The starting design is a 72-residue minibinder for a glyoxalase-like domain protein from Streptomyces. How it sits on this target is uncertain, since it cannot be placed there with confidence. All structures and outcomes described here are computed predictions, and none has been checked by experiment.

Target sequence: MTGIVATTAMVRDLTRSASWYCEVLDLQFIREFTVDGAVWGVVLHDRDADFVIVLQDLSTVPGVRDLHGSRPLVLNAPSRETVENLAGRFGGLGLDPRGPVTDPDGTVVDVVDPDGIILRVRHVTSPPDTGFQGVAYDADGTVTGIYATPALDVATP

Starting binder sequence: SKREELLRRVKMMLIFFDELAKFFRERFPDKGLTVEKEVEESEDGKEVTVTLIIRDKNGNVVLENTYPFEMS

Predicted structure:
């Protein structure tokens, strides 16, 4: 329960990526940070949803090259309708979105940004009463069962 | 030297973290934001990890940035 949602992404070209995210998510470019004469980062803001995307220049983290495509940028949406509307927007922009896909846990759509980072927009349904829920899938991705007792033996305090 | 370049890049990242933290405090002044910065060097001295964590007044993480810096 917070009023702030913020996330970060490492990008190869701040101008290109900032333009992309602003167009794709209807964000405002509100801040840039310059260190030693070079712009190291920018802030994009969705005034209506009160969330922030921080983009940082990939060259500022020398060992970060291996993070391409392995870490999605996830945005939580307030409703299934929001996810479906954004999926339509992504399609209209020619972004070749994956989804929307709806299952008992929620609805999700993915697009790929200019650096190969997956932008995932999801709506999550209410959590189960127990606070734990296991979901079983077959190899085709179909839900085959819901279970209440963890399969993993995770030590808890 | 390679170590001097590593430490210079770490210093520049910490400057960026300070400016980013300032932005969050200015933009969300009523959220009781706290800022935590950590610098951790590996035992062999070849890697430095820098972490920025911003939390709200309830302890929820608003932003977490962790970046390893390696000698290149």
């Amino acid at each position: 329960m917070t009023g702030i949602v913020a996330t970060t992404a490492m990008v190869r070209d701040l101008t290109r990526s900032a333009s992309w995210y602003c167009e794709v998510l209807d964000l405002q470019f509100i801040r840039e940070f310059t260190v030693d004469g070079a712009v190291w980062g920018v802030v994009l803001h969705d005034r209506d949803a009160d969330f922030v995307i921080v983009l940082q220049d990939l060259s500022t983290v020398p060992g970060v090259r291996d993070l391409h495509g392995s870490r999605p940028l996830v945005l939580n949406a307030p409703s299934r309708e929001t996810v479906e509307n954004l999926a339509g927007r992504f399609g209209g922009l020619g972004l070749d979105p994956r989804g929307p896909v709806t299952d008992p846990d929620g609805t999700v759509v993915d697009v790929v940004d200019p650096d190969g980072i997956i932008l995932r927009v999801r709506h999550v349904t209410s959590p189960p009463d127990t606070g734990f829920q296991g979901v079983a899938y077959d190899a085709d991705g179909t839900v085959t069962g819901i279970y209440a007792t963890p399969a993993l033996d995770v030590a808890t305090p | 030297s390679k170590r001097e370049e590593l430490l210079r890049r770490v210093k520049m990242m910490l400057i960026f973290f300070d400016e980013l933290a300032k932005f969050f405090r200015e933009r969300f002044p009523d959220k009781g934001l706290t800022v935590e910065k950590e610098v951790e060097e590996s035992e062999d001295g070849k890697e430095v990890t820098v972490t920025l964590i911003i939390r709200d007044k309830n302890g929820n993480v608003v932003l977490e940035n962790t970046y390893p810096f390696e000698m290149s």

## Candidate 1: M12R and E19Q

With M12R and E19Q, both in the first helix, the candidate ranks higher than the start, and both substitutions are carried forward. The binder now takes up a defined position. Its Arg12 lies against target Val35, Asp36 and Trp40 and forms a salt bridge with the aspartate. Its Gln19 rests on target Phe33 and hydrogen-bonds to the backbone of Thr34. Each new side chain finds a suitable polar partner, but their contributions cannot be separated here.

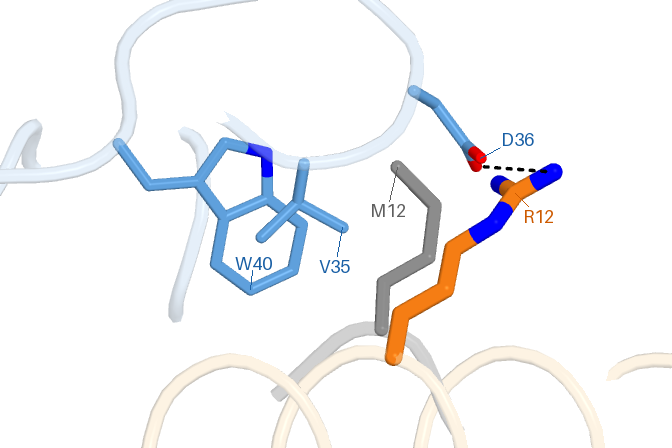
M12R beside target Val35, Asp36 and Trp40, with the old side chain in gray, the new one in orange and target residues in blue. Each close-up shows one of several predicted models, with close polar atoms joined by dashes; the discussion ignores those that don't recur across predictions.

## Candidate 2: E5D

The helix substitution E5D ranks about level with the best design so far and is not kept. It shortens the side chain while preserving its charge, and neither version makes lasting contact with the target.

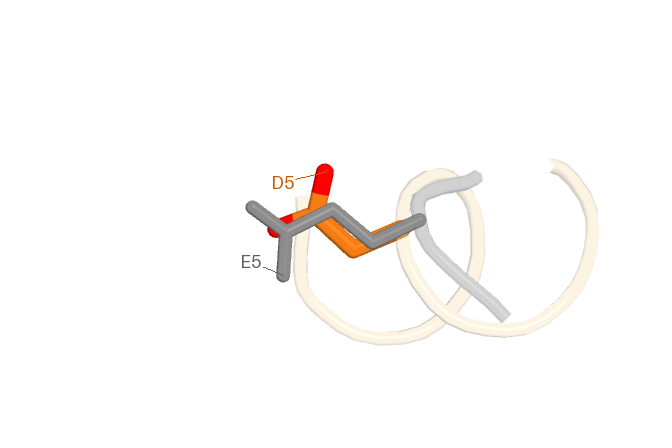
E5D, with no target residue near enough to draw.

## Candidate 3: K46N

K46N leaves the ranking essentially unchanged, so the binder keeps Lys46. This loop position does not engage the target as either lysine or asparagine, which may be why its charge matters little.

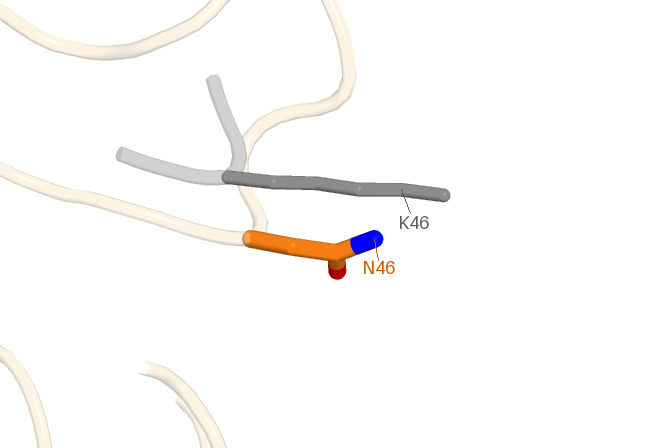
K46N, with no target residue in drawing range.

## Candidate 4: F17L

The candidate carrying F17L ranks higher and becomes the best design so far. Neither phenylalanine nor leucine at this helix position touches the target consistently, and elsewhere a salt bridge between binder Glu26 and target Arg31 disappears. The contacts do not explain the gain.

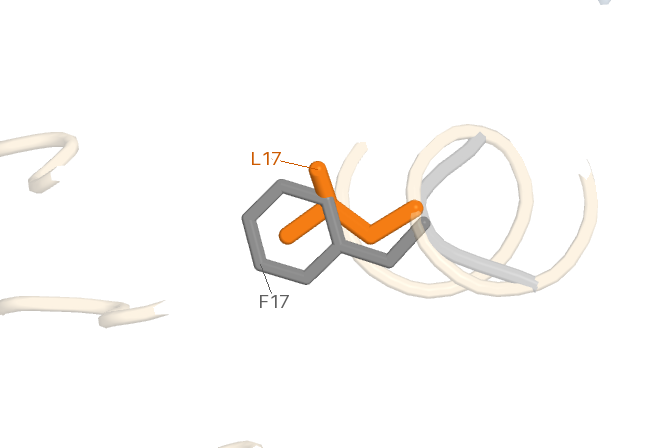
F17L, with no target residue close enough to show.

## Candidate 5: F24E

F24E ranks far lower and is discarded. Binder Phe24 extends from the helix onto target Ala6 and Val54, whereas the glutamate variant cannot be placed reliably at all. The likely cause is the cost of burying a charge against nonpolar side chains that cannot replace the water around it.

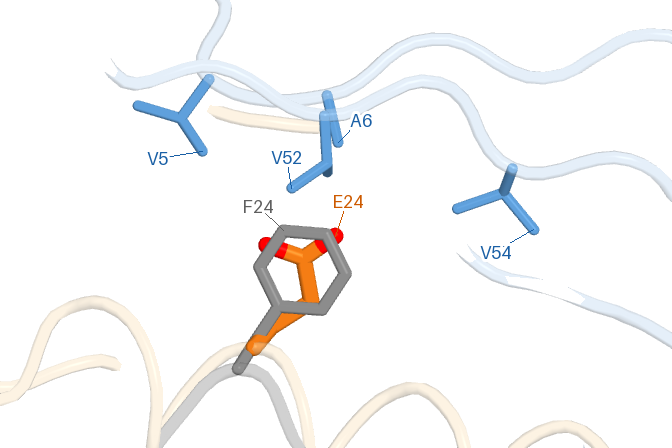
F24E with target Val5, Ala6, Val52 and Val54.

## Candidate 6: Q19I

With Q19I, the design ranks lower, and Gln19 stays in the binder's helix. Isoleucine still meets target Phe33, but it has no amide to hydrogen-bond with the Thr34 backbone. Binder Arg12 also loses its contacts with target Val35 and Asp36, including the salt bridge.

New contacts appear: binder Arg12 and Pro68 hydrogen-bond to the target backbone at Thr60 and Arg65 respectively, and binder Met13 meets target Val61. These apparently do not compensate, which suggests that the glutamine helps hold the helix in register.

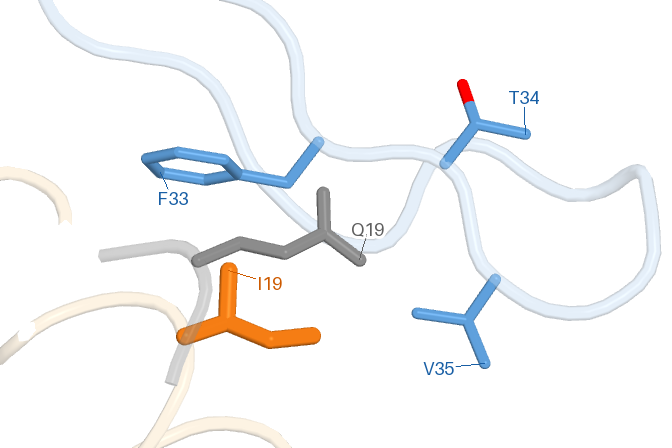
Q19I with target Phe33, Thr34 and Val35.

## Candidate 7: E38Y

E38Y, in the binder's first strand, makes no appreciable difference to the ranking and is not adopted. Tyrosine offers a broad surface for packing, but like the glutamate it finds no steady partner on the target.

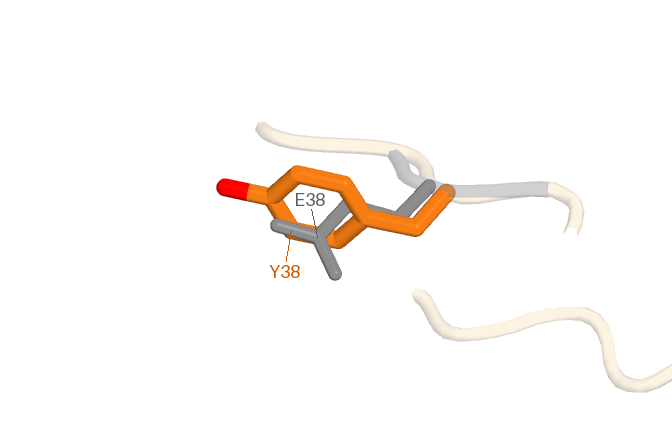
E38Y, with no target residue near enough to appear.

## Candidate 8: R9W and R27Y

Together, the helix substitutions R9W and R27Y rank higher, and both join the best design so far. Binder Trp9 keeps the contact that arginine makes with target Pro62 and adds a hydrogen bond to the backbone of Thr60. At binder position 27, the arginine's hydrogen bond to target His45 gives way to tyrosine packing against Ile30 and His45. Aromatic rings may cover these patches better than flexible, charged side chains, although either substitution could account for the gain.

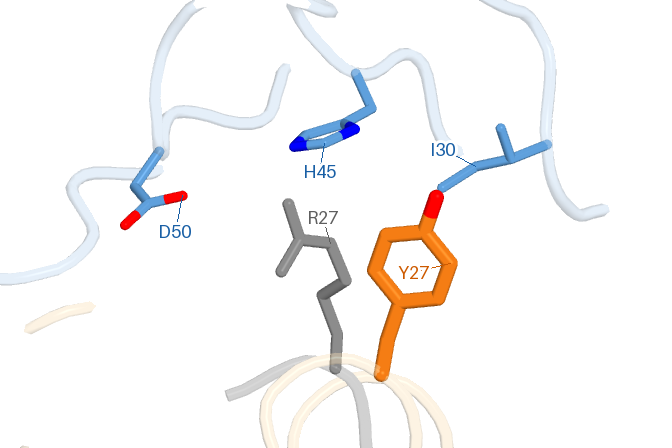
R27Y with target Ile30, His45 and Asp50.

## Candidate 9: F23V

The F23V candidate ranks far lower and is set aside. From the binder's helix, Phe23 spans target Ile30, Arg31, Phe33 and Val43. The smaller valine no longer reaches Ile30.

Elsewhere, binder Gln19 loses its hydrogen bond to target Thr34, binder Lys31 its salt bridge to target Asp50, and binder Leu63 its contact with target Thr7. In exchange, binder Glu26, Phe28 and Tyr67 pick up target Arg31, Asp50 and Met10 respectively. Such scattered changes suggest that the large ring helps seat the whole binder.

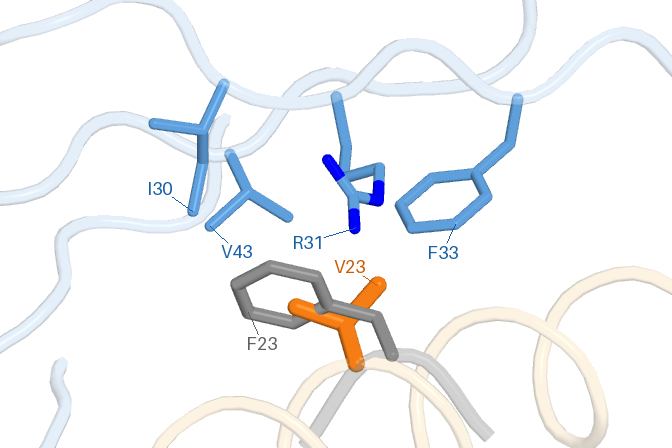
F23V with target Ile30, Arg31, Phe33 and Val43.

## Candidate 10: V62F

V62F, in the third strand, ranks much lower than the best design so far and is dropped. Binder Val62 lies against target Ile4 and forms a backbone-to-backbone hydrogen bond with Ala6. Phenylalanine makes neither contact and touches target Val5 instead, while binder Lys31 loses its salt bridge to target Asp50. The ring is probably too bulky for the close approach that strand pairing requires.

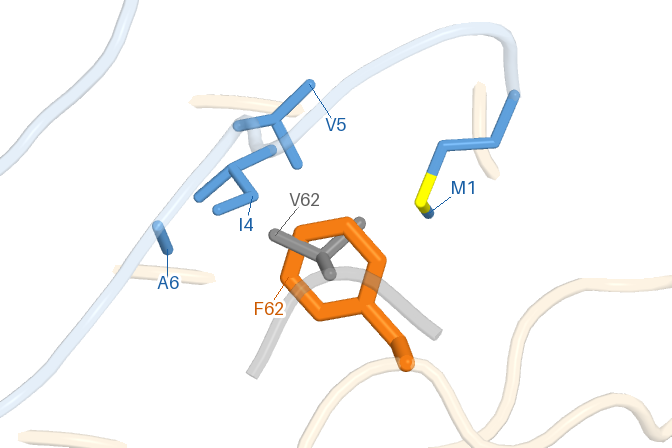
V62F with target Met1, Ile4, Val5 and Ala6.

## Candidate 11: F23R

F23R gives a candidate that ranks far lower, so the binder retains Phe23. In place of the ring's contacts with target Ile30, Arg31, Phe33 and Val43, there is no dependable arrangement of the complex. Arginine would bring a positive charge to a largely hydrophobic patch that already carries one on Arg31. Taken with F23V, this implies that the site needs both bulk and nonpolar character.

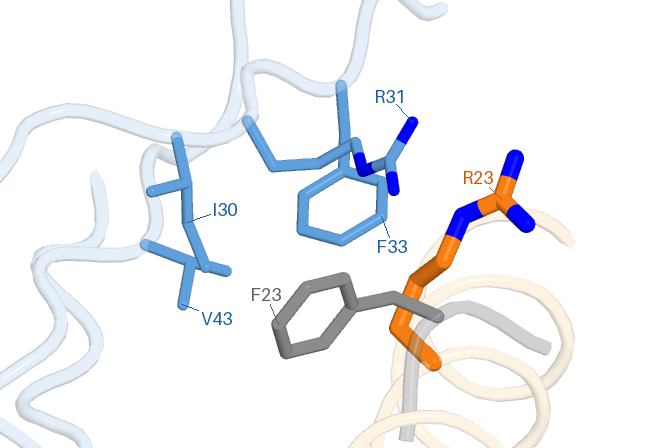
F23R with target Ile30, Arg31, Phe33 and Val43.

## Candidate 12: L20F

The helix substitution L20F ranks much lower and is not kept. Binder Leu20 touches both Phe33 and Val54 of the target, whereas phenylalanine retains only Val54. Binder Phe28 and Val62 also come away from target Ile4, and binder Lys31 exchanges its salt bridge with target Asp50 for contact with Val5. Both side chains are hydrophobic, so shape is the probable difficulty: the rigid ring may displace the binder where leucine fits.

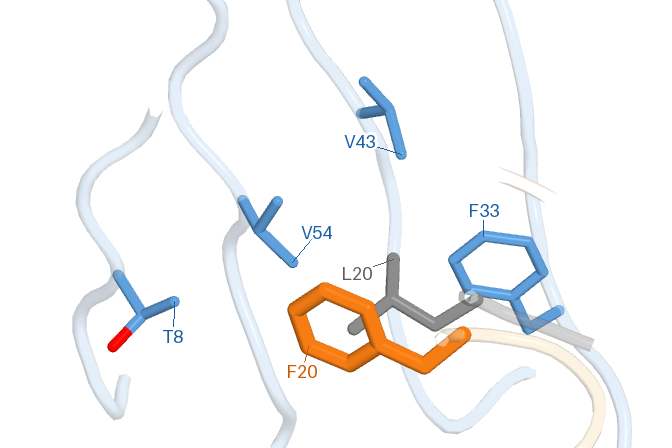
L20F with target Thr8, Phe33, Val43 and Val54.

## Candidate 13: R12W and F16W

When R12W and F16W are combined in the helix, the design ranks far lower, and neither is carried forward. Binder Trp12 lies against target Val35, Asp36 and Trp40 but cannot form the arginine's salt bridge. Binder Trp16 keeps the phenylalanine's contacts with target Phe33, Trp40, Gly41 and Gln56, adding Val54 and a hydrogen bond to Gln56. Meanwhile, binder Leu20 loses touch with target Phe33.

Added contacts therefore need not make a better design. The missing charge pair, crowding by the larger ring at position 16, or both could be responsible.

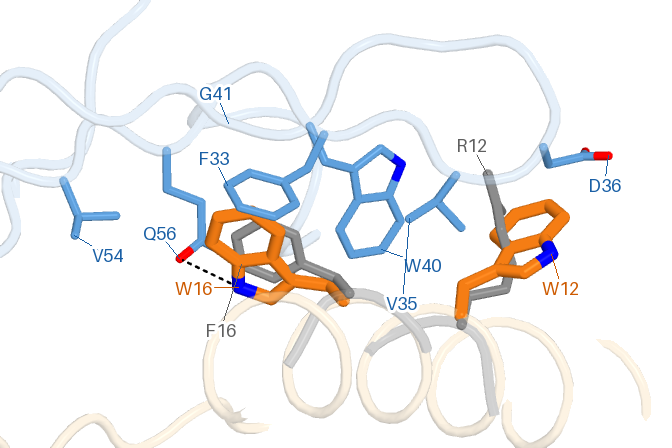
R12W and F16W with target Phe33, Val35, Asp36, Trp40, Gly41, Val54 and Gln56.

## Candidate 14: N58I and Y67K

The pair N58I and Y67K ranks about the same as the best design so far, which remains unchanged. Binder position 58, in a loop, has no regular target contact with either side chain. In the third strand, binder Tyr67 touches target Gln56 and Val61 and hydrogen-bonds to the former, while lysine lies against target Met10 and Val61. Binder Asn65 switches its hydrogen bond from target Thr8 to Gln56, which may offset the loss of the tyrosine.

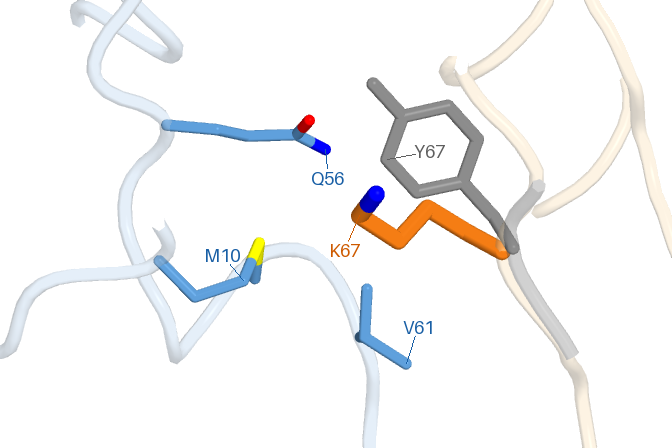
Y67K with target Met10, Gln56 and Val61.

## Candidate 15: R25L

R25L ranks higher and is incorporated into the best design so far. Neither side chain at this helix position makes persistent contact with the target, so the interface offers no explanation. An effect on the binder's own fold is possible but not established.

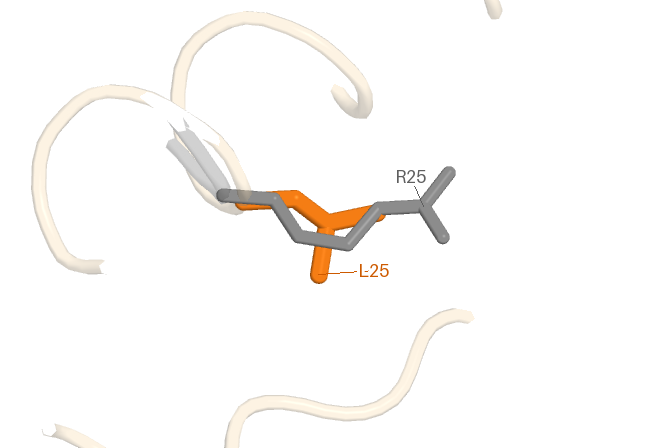
R25L, with no target residue close enough to draw.

## Candidate 16: L63S

With L63S in the third strand, the candidate ranks lower, and the leucine is retained. Binder Leu63 rests on target Ala6 and Thr7, whereas serine only grazes Ala6. Binder Phe24 also loses contact with target Val54. The small polar side chain probably leaves this stretch of target strand poorly covered.

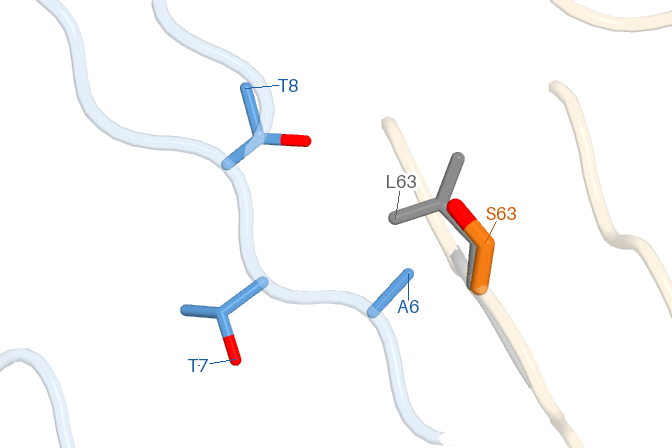
L63S with target Ala6, Thr7 and Thr8.

## The best design and what the target favors

Candidate 15 is the best design overall. It carries R9W, M12R, F17L, E19Q, R25L and R27Y, ranks far higher than the start, and has a confidently predicted interface.

Final binder sequence: SKREELLRWVKRMLIFLDQLAKFFLEYFPDKGLTVEKEVEESEDGKEVTVTLIIRDKNGNVVLENTYPFEMS

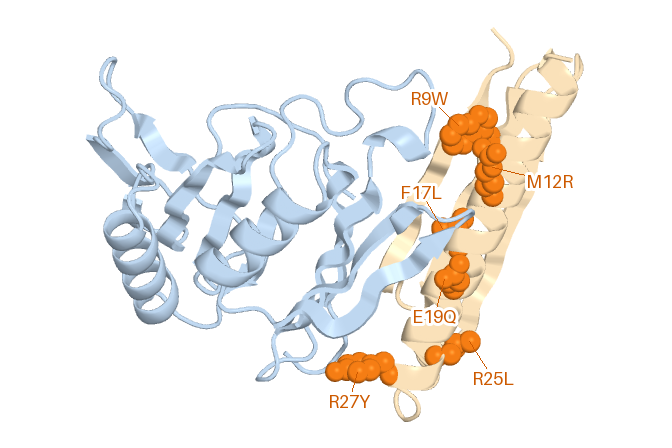
The whole final complex, with the target in pale blue, the binder in pale orange and side chains that differ from the start as orange spheres.

The predictions favor a hydrophobic helix face laid across the target's strands. Binder Phe16, Leu20, Phe23 and Phe24 form its center, covering the region around target Phe33, Val43 and Val54. A large nonpolar ring suits positions 23 and 24, while leucine fits better than phenylalanine at 20. The flanking binder aromatics, Trp9 and Tyr27, are favored as a pair.

Around this center, the modelled interface uses polar side chains with specific partners: binder Arg12 and Lys31 for target Asp36 and Asp50 respectively, and binder Gln19 for the backbone of target Thr34. In the binder's third strand, compact Val62 and nonpolar Leu63 suit the target segment from Ile4 to Thr7. Leucine is also preferred at binder positions 17 and 25, although neither contacts the target steadily.

The predictions argue against putting a charge at binder position 23 or 24, shrinking the side chain at 23 or 63, placing a bulky ring at 20 or 62, introducing tryptophan at both 12 and 16, and giving up the hydrogen-bonding amide at 19.